The target is an arsenate reductase family protein from Lutibacter.

Target sequence: MKKMYHLKTCDTNRRILKEMDTSGYILQEIKTEPITVIELDELFALTNSYEVLFSRKAKKFKQMDLKNQVLTEKDYRQLILDEYTFLKRPVIINEQEVYVGNTKKRVDINQNIGIKK

Starting nanobody, numbered sequentially: QVQLVESGGGLVQPGGSLRLSCAASGFSVSVYGMGWFRQDPGKEREFVAALGSIDGSTAYADSVKGRFTISRDNAKNTLYLQMNNPKPEDTAVYYCARYDGSRVSDWEKSVTYWGQGTQVTVSS

A model of the two together, with the target as the first chain:
């Protein structure tokens, strides 16, 4: 399965969508279609960690005072399910490979998923 | 392992005050909705107060509004119930509760974990 979880209003996500060949991908915009339990647990099967999928950049992270808390894997899972801004973006599935988020990981994605010209 | 351990129960005079504590382990109290329930022998557990996590919402049973205050200390991973001006009718075993998520859809029904309870007795 080829799928991308993205946020339409995120500049980084918009740039990646312009640069990447998304033919054959299911695109899911996470504000209008929040990630489901089944979908998140499928990502966990590939990452073996909910924390890897969790965004500390969300406004709710500060608002809920989470910086000073010791969070478990179940805590991260519940937060991502309850609030879409806690999911790192983009999340890209290419068959059995998953690529998450930031500029460093985006460079690895480009090398692994074959950017089309 | 989720654990909820209540303390601070005991005998209190009407018009006095008492603070209940619930020490949580295995999860962060800042992530989940939390609440207090109470139970008389032979009756169903009764909702007392709850605190939502992500939206900061609070809810109180009508019988305790204005007298009881729910709060938490994230640094100590502890939930509190401040009981001001208690009445004999407030005599019960008080239970700490954790809801199923950071948003609480039903204050009375969405509880997934319970503490063992602490007795509060309001004397005459």
């Amino acid at each position: 399965m080829k799928k991308m979880y993205h946020l339409k209003t995120c500049d980084t996500n918009r740039r990646i969508l312009k640069e990447m060949d998304t033919s054959g991908y299911i695109l899911q915009e996470i504000k209008t279609e929040p990630i489901t339990v089944i979908e998140l647990d499928e990502l966990f099967a590939l990452t073996n960690s909910y924390e890897v999928l969790f965004s500390r950049k969300a406004k709710k992270f500060k608002q809920m005072d989470l910086k000073n808390q010791v969070l478990t894997e179940k805590d991260y899972r519940q937060l991502i399910l309850d609030e879409y801004t806690f999911l790192k973006r983009p999340v890209i599935i290419n068959e059995q490979e998953v690529y998450v988020g930031n500029t460093k990981k985006r460079v690895d994605i480009n090398q692994n998923i074959g950017i089309k010209k | 392992q989720v654990q909820l351990v209540e303390s601070g129960g005991g005998l209190v005079q009407p018009g006095g005050s008492l603070r209940l504590s619930c020490a949580a382990s295995g999860f962060s109290v800042s992530v989940y909705g939390m609440g207090w329930f109470r139970q008389d022998p032979g009756k169903e557990r009764e909702f007392v107060a709850a605190l939502g996590s992500i939206d900061g919402s609070t809810a109180y049973a009508d019988s305790v509004k204005g007298r009881f205050t729910i709060s938490r200390d994230n640094a100590k991973n502890t939930l509190y119930l401040q009981m001001n001006n208690p009445k004999p009718e407030d005599t019960a075993v008080y239970y700490c509760a954790r809801y199923d998520g950071s948003r609480v859809s039903d204050w009375e029904k969405s509880v997934t974990y319970w503490g063992q309870g602490t007795q509060v007795t309001v004397s005459s």

All structures and outcomes were computed rather than measured, with each effect judged by comparing predicted interfaces.

The first variant was Y32W/I54F/R103G. In the starting nanobody, Y32 in CDR1 lay against target Q78, and I54 in CDR2 against target K60, M64 and E83. R103 in CDR3 formed a salt bridge with target E83 and a hydrogen bond to the backbone of target D82. The variant ranked far worse than the start and could not be placed reliably on the target. Losing the arginine's charge pairing was one plausible cause.

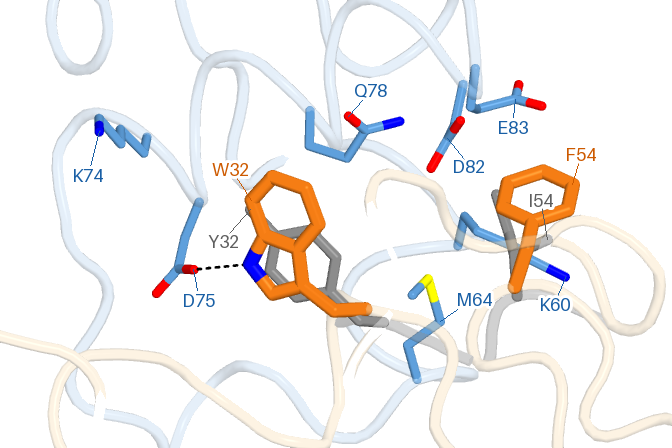
I54F and Y32W near target K60, M64, Q78 and E83, with old side chains gray, new ones orange and target residues blue. Only one of the repeated predictions is pictured each time, with dashes for its possible hydrogen bonds; some don't hold up in repeat predictions, and the text doesn't count them.

Y32W/W107N changed the tyrosine beside target Q78 and a CDR3 tryptophan with no stable target contact. It scored about level with the start and was not kept. W32 still met target Q78 and added a hydrogen bond to target D75, but binder R103 lost its links to target D82 and E83. Gains and losses may have cancelled.

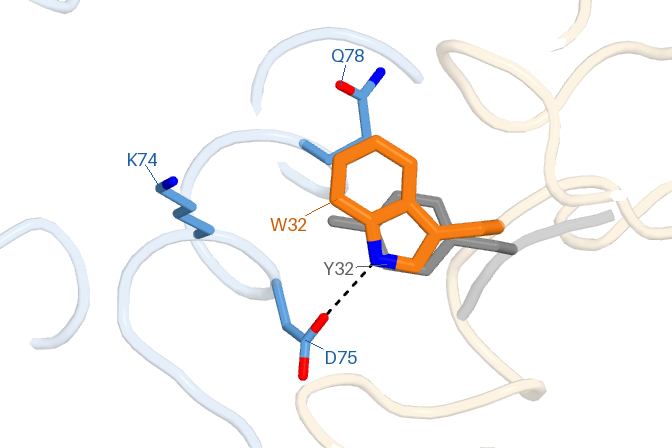
Y32W with target K74, D75 and Q78.

F27E/S30W/R103S replaced F27, which grazed target D75, its CDR1 neighbor S30, which rested on target Q69, and the arginine paired with target E83. This variant scored far below the start. No dependable binding geometry emerged, though the missing salt bridge or a new negative charge near target D75 could have contributed.

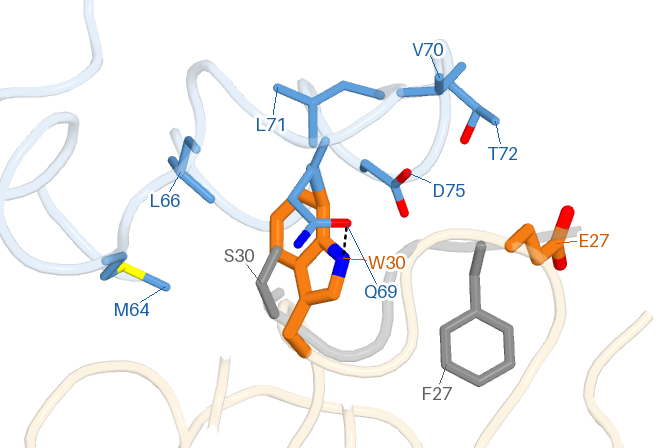
S30W and F27E with target M64, L66, Q69 and D75.

Y32W/T112D again altered the tyrosine on target Q78, now alongside a CDR3 threonine without a steady partner on the target. It ranked better and became the working design. W32 packed against target Q78 and hydrogen-bonded to target D75, a dual role suited to an indole's broad ring and NH group. Binder I54 gained contacts with target K60 and D82, while hydrogen bonds to target Q69 were lost. Unlike in Y32W/W107N, R103 kept its bonds, which may explain the difference. D112 made no stable contact, so any contribution from it was probably indirect.

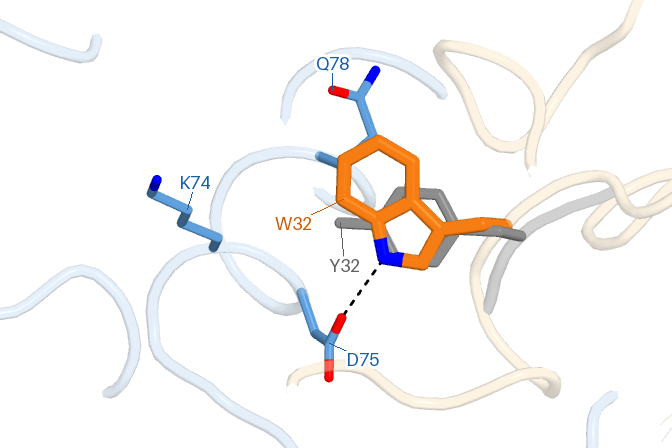
Y32W beside target K74, D75 and Q78.

S53G/I54F changed adjacent CDR2 residues. S53 brushed target M64, while I54 lay against target M64, D82, E83 and F86 and bonded through its backbone to target K60. The pair ranked lower than the working design. F54 retained much of the packing but lost that bond, and binder S102 and R103 lost some of their hold on target D82. A more flexible loop or a bulkier ring may have shifted the fit.

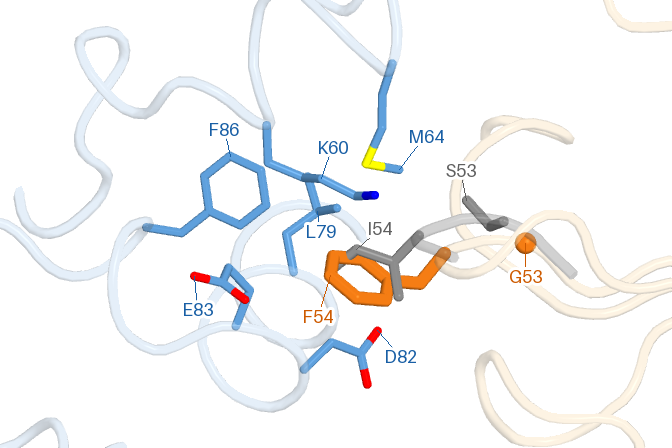
I54F and S53G with target K60, M64, D82, E83 and F86.

In CDR1, F27I/S28T replaced the phenylalanine skimming target D75 and the serine whose backbone bonded to that aspartate. The variant ranked far worse, and its position on the target was uncertain. Contacts offered no explanation, although both new side chains branch close to the backbone and might have distorted the loop.

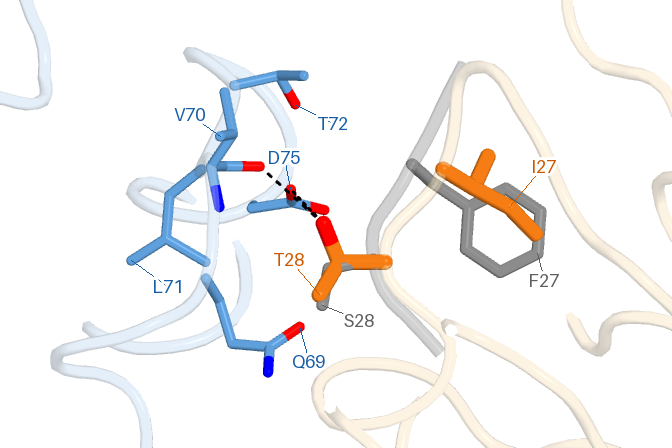
S28T and F27I with target Q69, T72 and D75.

Next came S30A/G52N/I54F. S30 now only grazed target M64, L66 and Q69, G52 had no lasting contact, and I54 sat in the target patch around K60 and E83. This combination ranked higher and was carried forward. A30 settled against target Q69, to which binder S28 regained its hydrogen bond. F54 lay against target K60 and E83, this time keeping the backbone bond, while N52 found no steady partner. Alanine's methyl group may suit the glutamine's carbon chain, but no substitution could be credited alone.

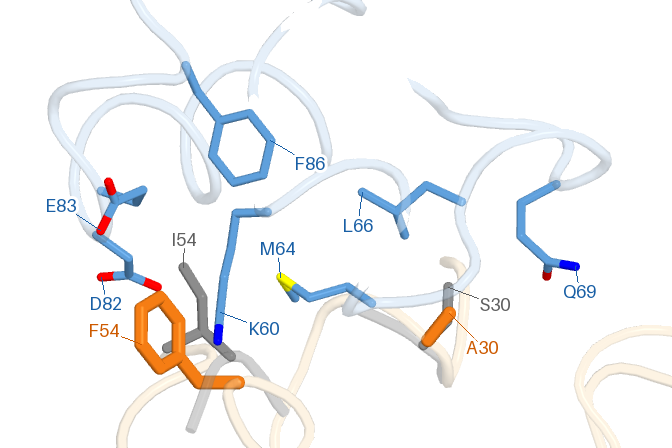
I54F and S30A with target K60, M64, Q69 and E83.

V31F/F54W/R103P altered the valine lying on target D75 and L79, the ring on target K60 and E83, and the arginine bonded to target D82 and E83. It scored far below the working design, with no credible docked arrangement. Larger rings may have crowded the interface, and proline could not supply the salt bridge.

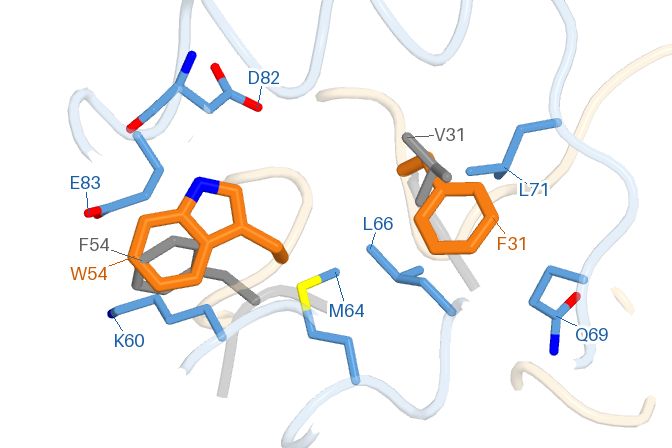
F54W and V31F with target K60, M64, L66 and E83.

S28R/S102D/R103Q exchanged polar residues: S28 bonded to target Q69 and D75, S102 to target D82, and R103 to target D82 and E83. The result ranked far lower, and the complex could not be modelled with confidence. Adding an acid to CDR3 while removing its arginine probably disfavored an approach to the target's acidic pair.

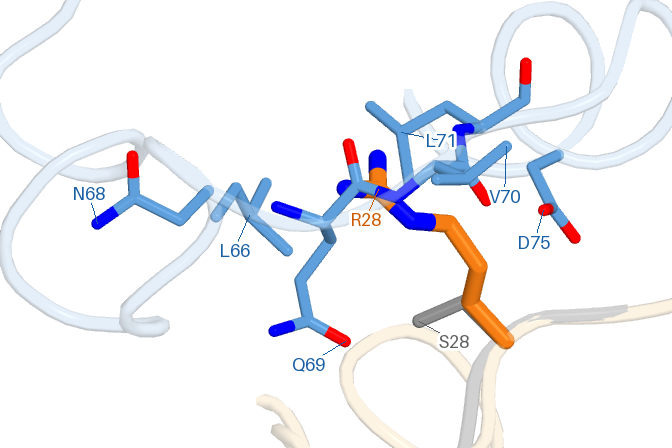
S28R, laid onto the earlier design's pose, with target L66, Q69 and D75.

A30S/S53G restored serine in place of the alanine on target Q69 and removed the side chain brushing target M64. It ranked far worse. S30 made only glancing contacts with target M64, L66 and Q69, and G53 remained at the edge of target M64. So small a contact change hardly explained the drop. Both variants containing S53G had fared worse, hinting that glycine loosened CDR2, though it was never tested alone.

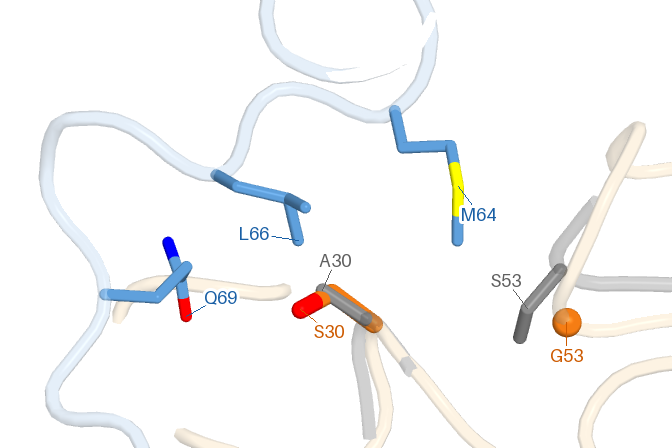
A30S and S53G with target M64, L66 and Q69.

In CDR3, D100E/S102T lengthened an aspartate that skimmed target Q78 and added a methyl group to the serine bonded to target D82. The ranking was essentially unchanged, so the working design stayed. T102 kept the hydrogen bonds and added packing against target Q78, L79 and D82, while E100 remained peripheral. Extra contact evidently did not guarantee better predicted binding.

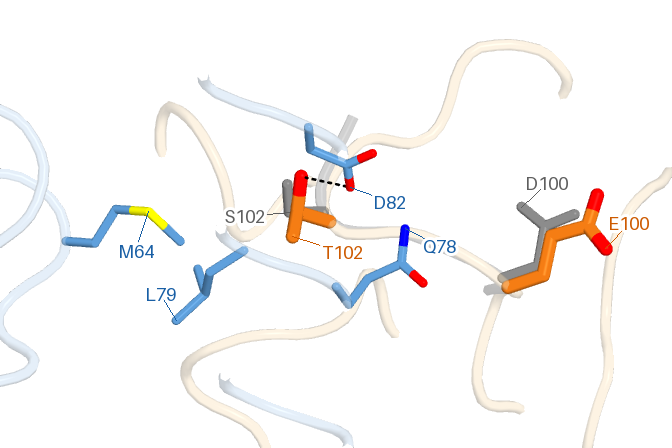
S102T and D100E with target Q78, L79 and D82.

F54Y/S102G added a hydroxyl to the ring on target K60 and E83, and replaced the serine that held target D82 through both side chain and backbone. The variant scored above the working design and took its place. Y54 kept its contacts with target K60, packed against target D82 and hydrogen-bonded to target E83. G102 preserved the backbone bond to target D82, and binder V31 gained contact with target Q78. A hydroxyl donating to a carboxylate plausibly helped, while the serine side chain appeared dispensable.

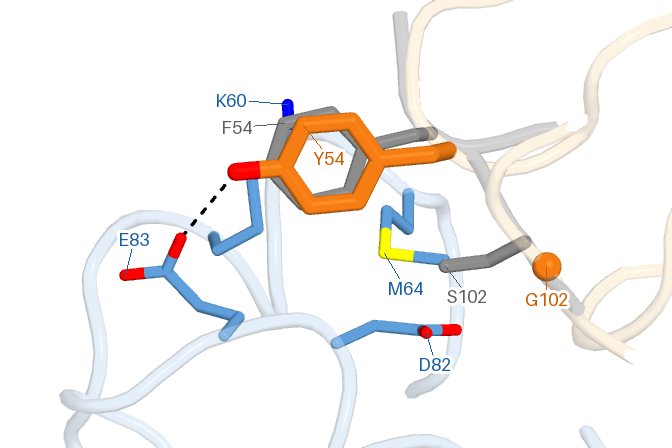
F54Y and S102G with target K60, M64, D82 and E83.

S28P/D100P put prolines in place of the serine bonded to target Q69 and D75 and the aspartate grazing target Q78. It ranked far lower. P28 touched target D75 but made neither hydrogen bond, and P100 stayed marginal. Proline lacks both a hydroxyl and a backbone NH, which likely mattered at position 28, although either proline could have strained its loop.

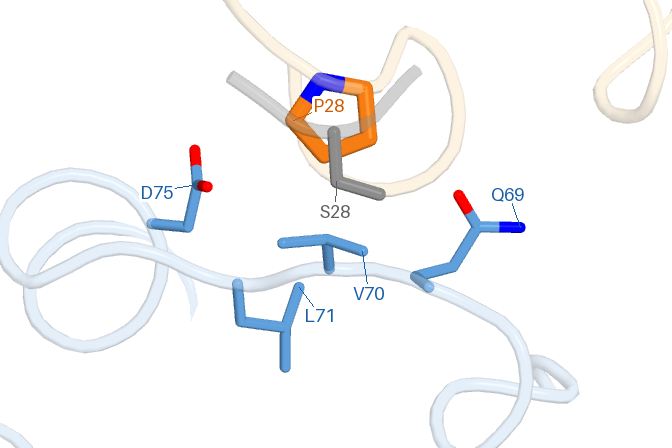
S28P with target Q69, V70, L71 and D75.

S28D/Y54I/R103K changed that same serine, along with the tyrosine and arginine that shared target D82 and E83. This variant scored far below the working design and yielded no trustworthy pose. D28 may have repelled target D75, isoleucine lacked the tyrosine's hydroxyl, and lysine, though positive, may not have reproduced arginine's bonding geometry.

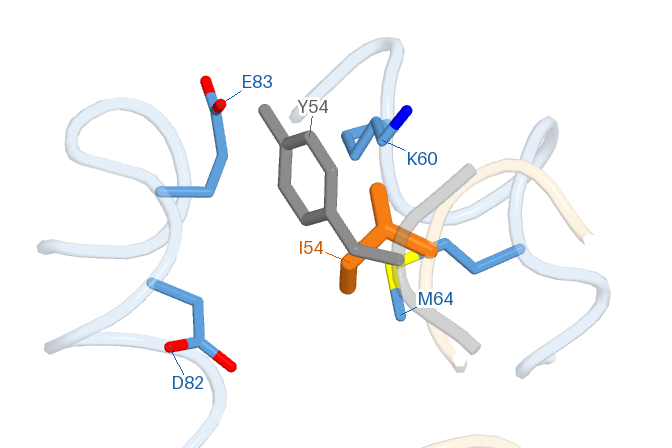
Y54I, laid onto the earlier design's pose, with target K60, M64, D82 and E83.

G26S/A30V/G102I enlarged three small residues: G26 at the fringe of target T72, A30 on target Q69, and G102 bonded to target D82. It ranked worse. S26 and V30 kept the earlier contacts, and I102 retained the backbone bond while packing against target L79 and D82. However, binder V31 lost contact with target Q78, and Y54 with target D82, suggesting that added bulk nudged the interface apart elsewhere.

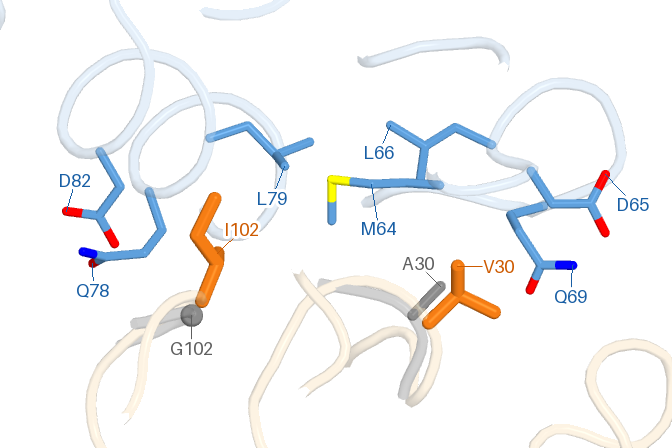
G102I and A30V with target Q69, L79 and D82.

The best design overall was therefore the working design carrying S30A/Y32W/G52N/I54Y/S102G/T112D. It ranked far better than the start, and its interface was predicted with confidence.

Final sequence: QVQLVESGGGLVQPGGSLRLSCAASGFSVAVWGMGWFRQDPGKEREFVAALNSYDGSTAYADSVKGRFTISRDNAKNTLYLQMNNPKPEDTAVYYCARYDGGRVSDWEKSVDYWGQGTQVTVSS

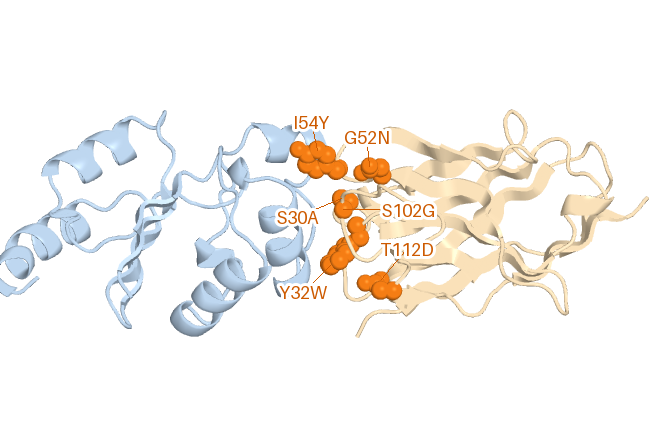
The final complex, with the target pale blue, the binder pale orange and side chains that differ from the start as orange spheres.

The predictions favor a binder that engages two neighboring areas of this target. Against target Q69, D75, Q78 and L79, they favor a CDR1 with serine at 28 for hydrogen bonding, compact alanine and valine at 30 and 31 for packing, and tryptophan at 32 for both. The backbone of binder framework residue N74 adds a bond to target Q69. Against target K60, D82 and E83, they favor a hydrogen-bonding aromatic, tyrosine, at 54, a small residue at 102 whose backbone reaches target D82, and arginine at 103 to pair with target E83.

The predictions argue most consistently against replacing binder R103 or S28, since every variant that changed either ranked far worse. They also disfavor glycine at 53, added negative charge facing the target's acids, and bulky side chains at 30, 31 or 102. Because substitutions always came in groups, these preferences remain inferences from combinations.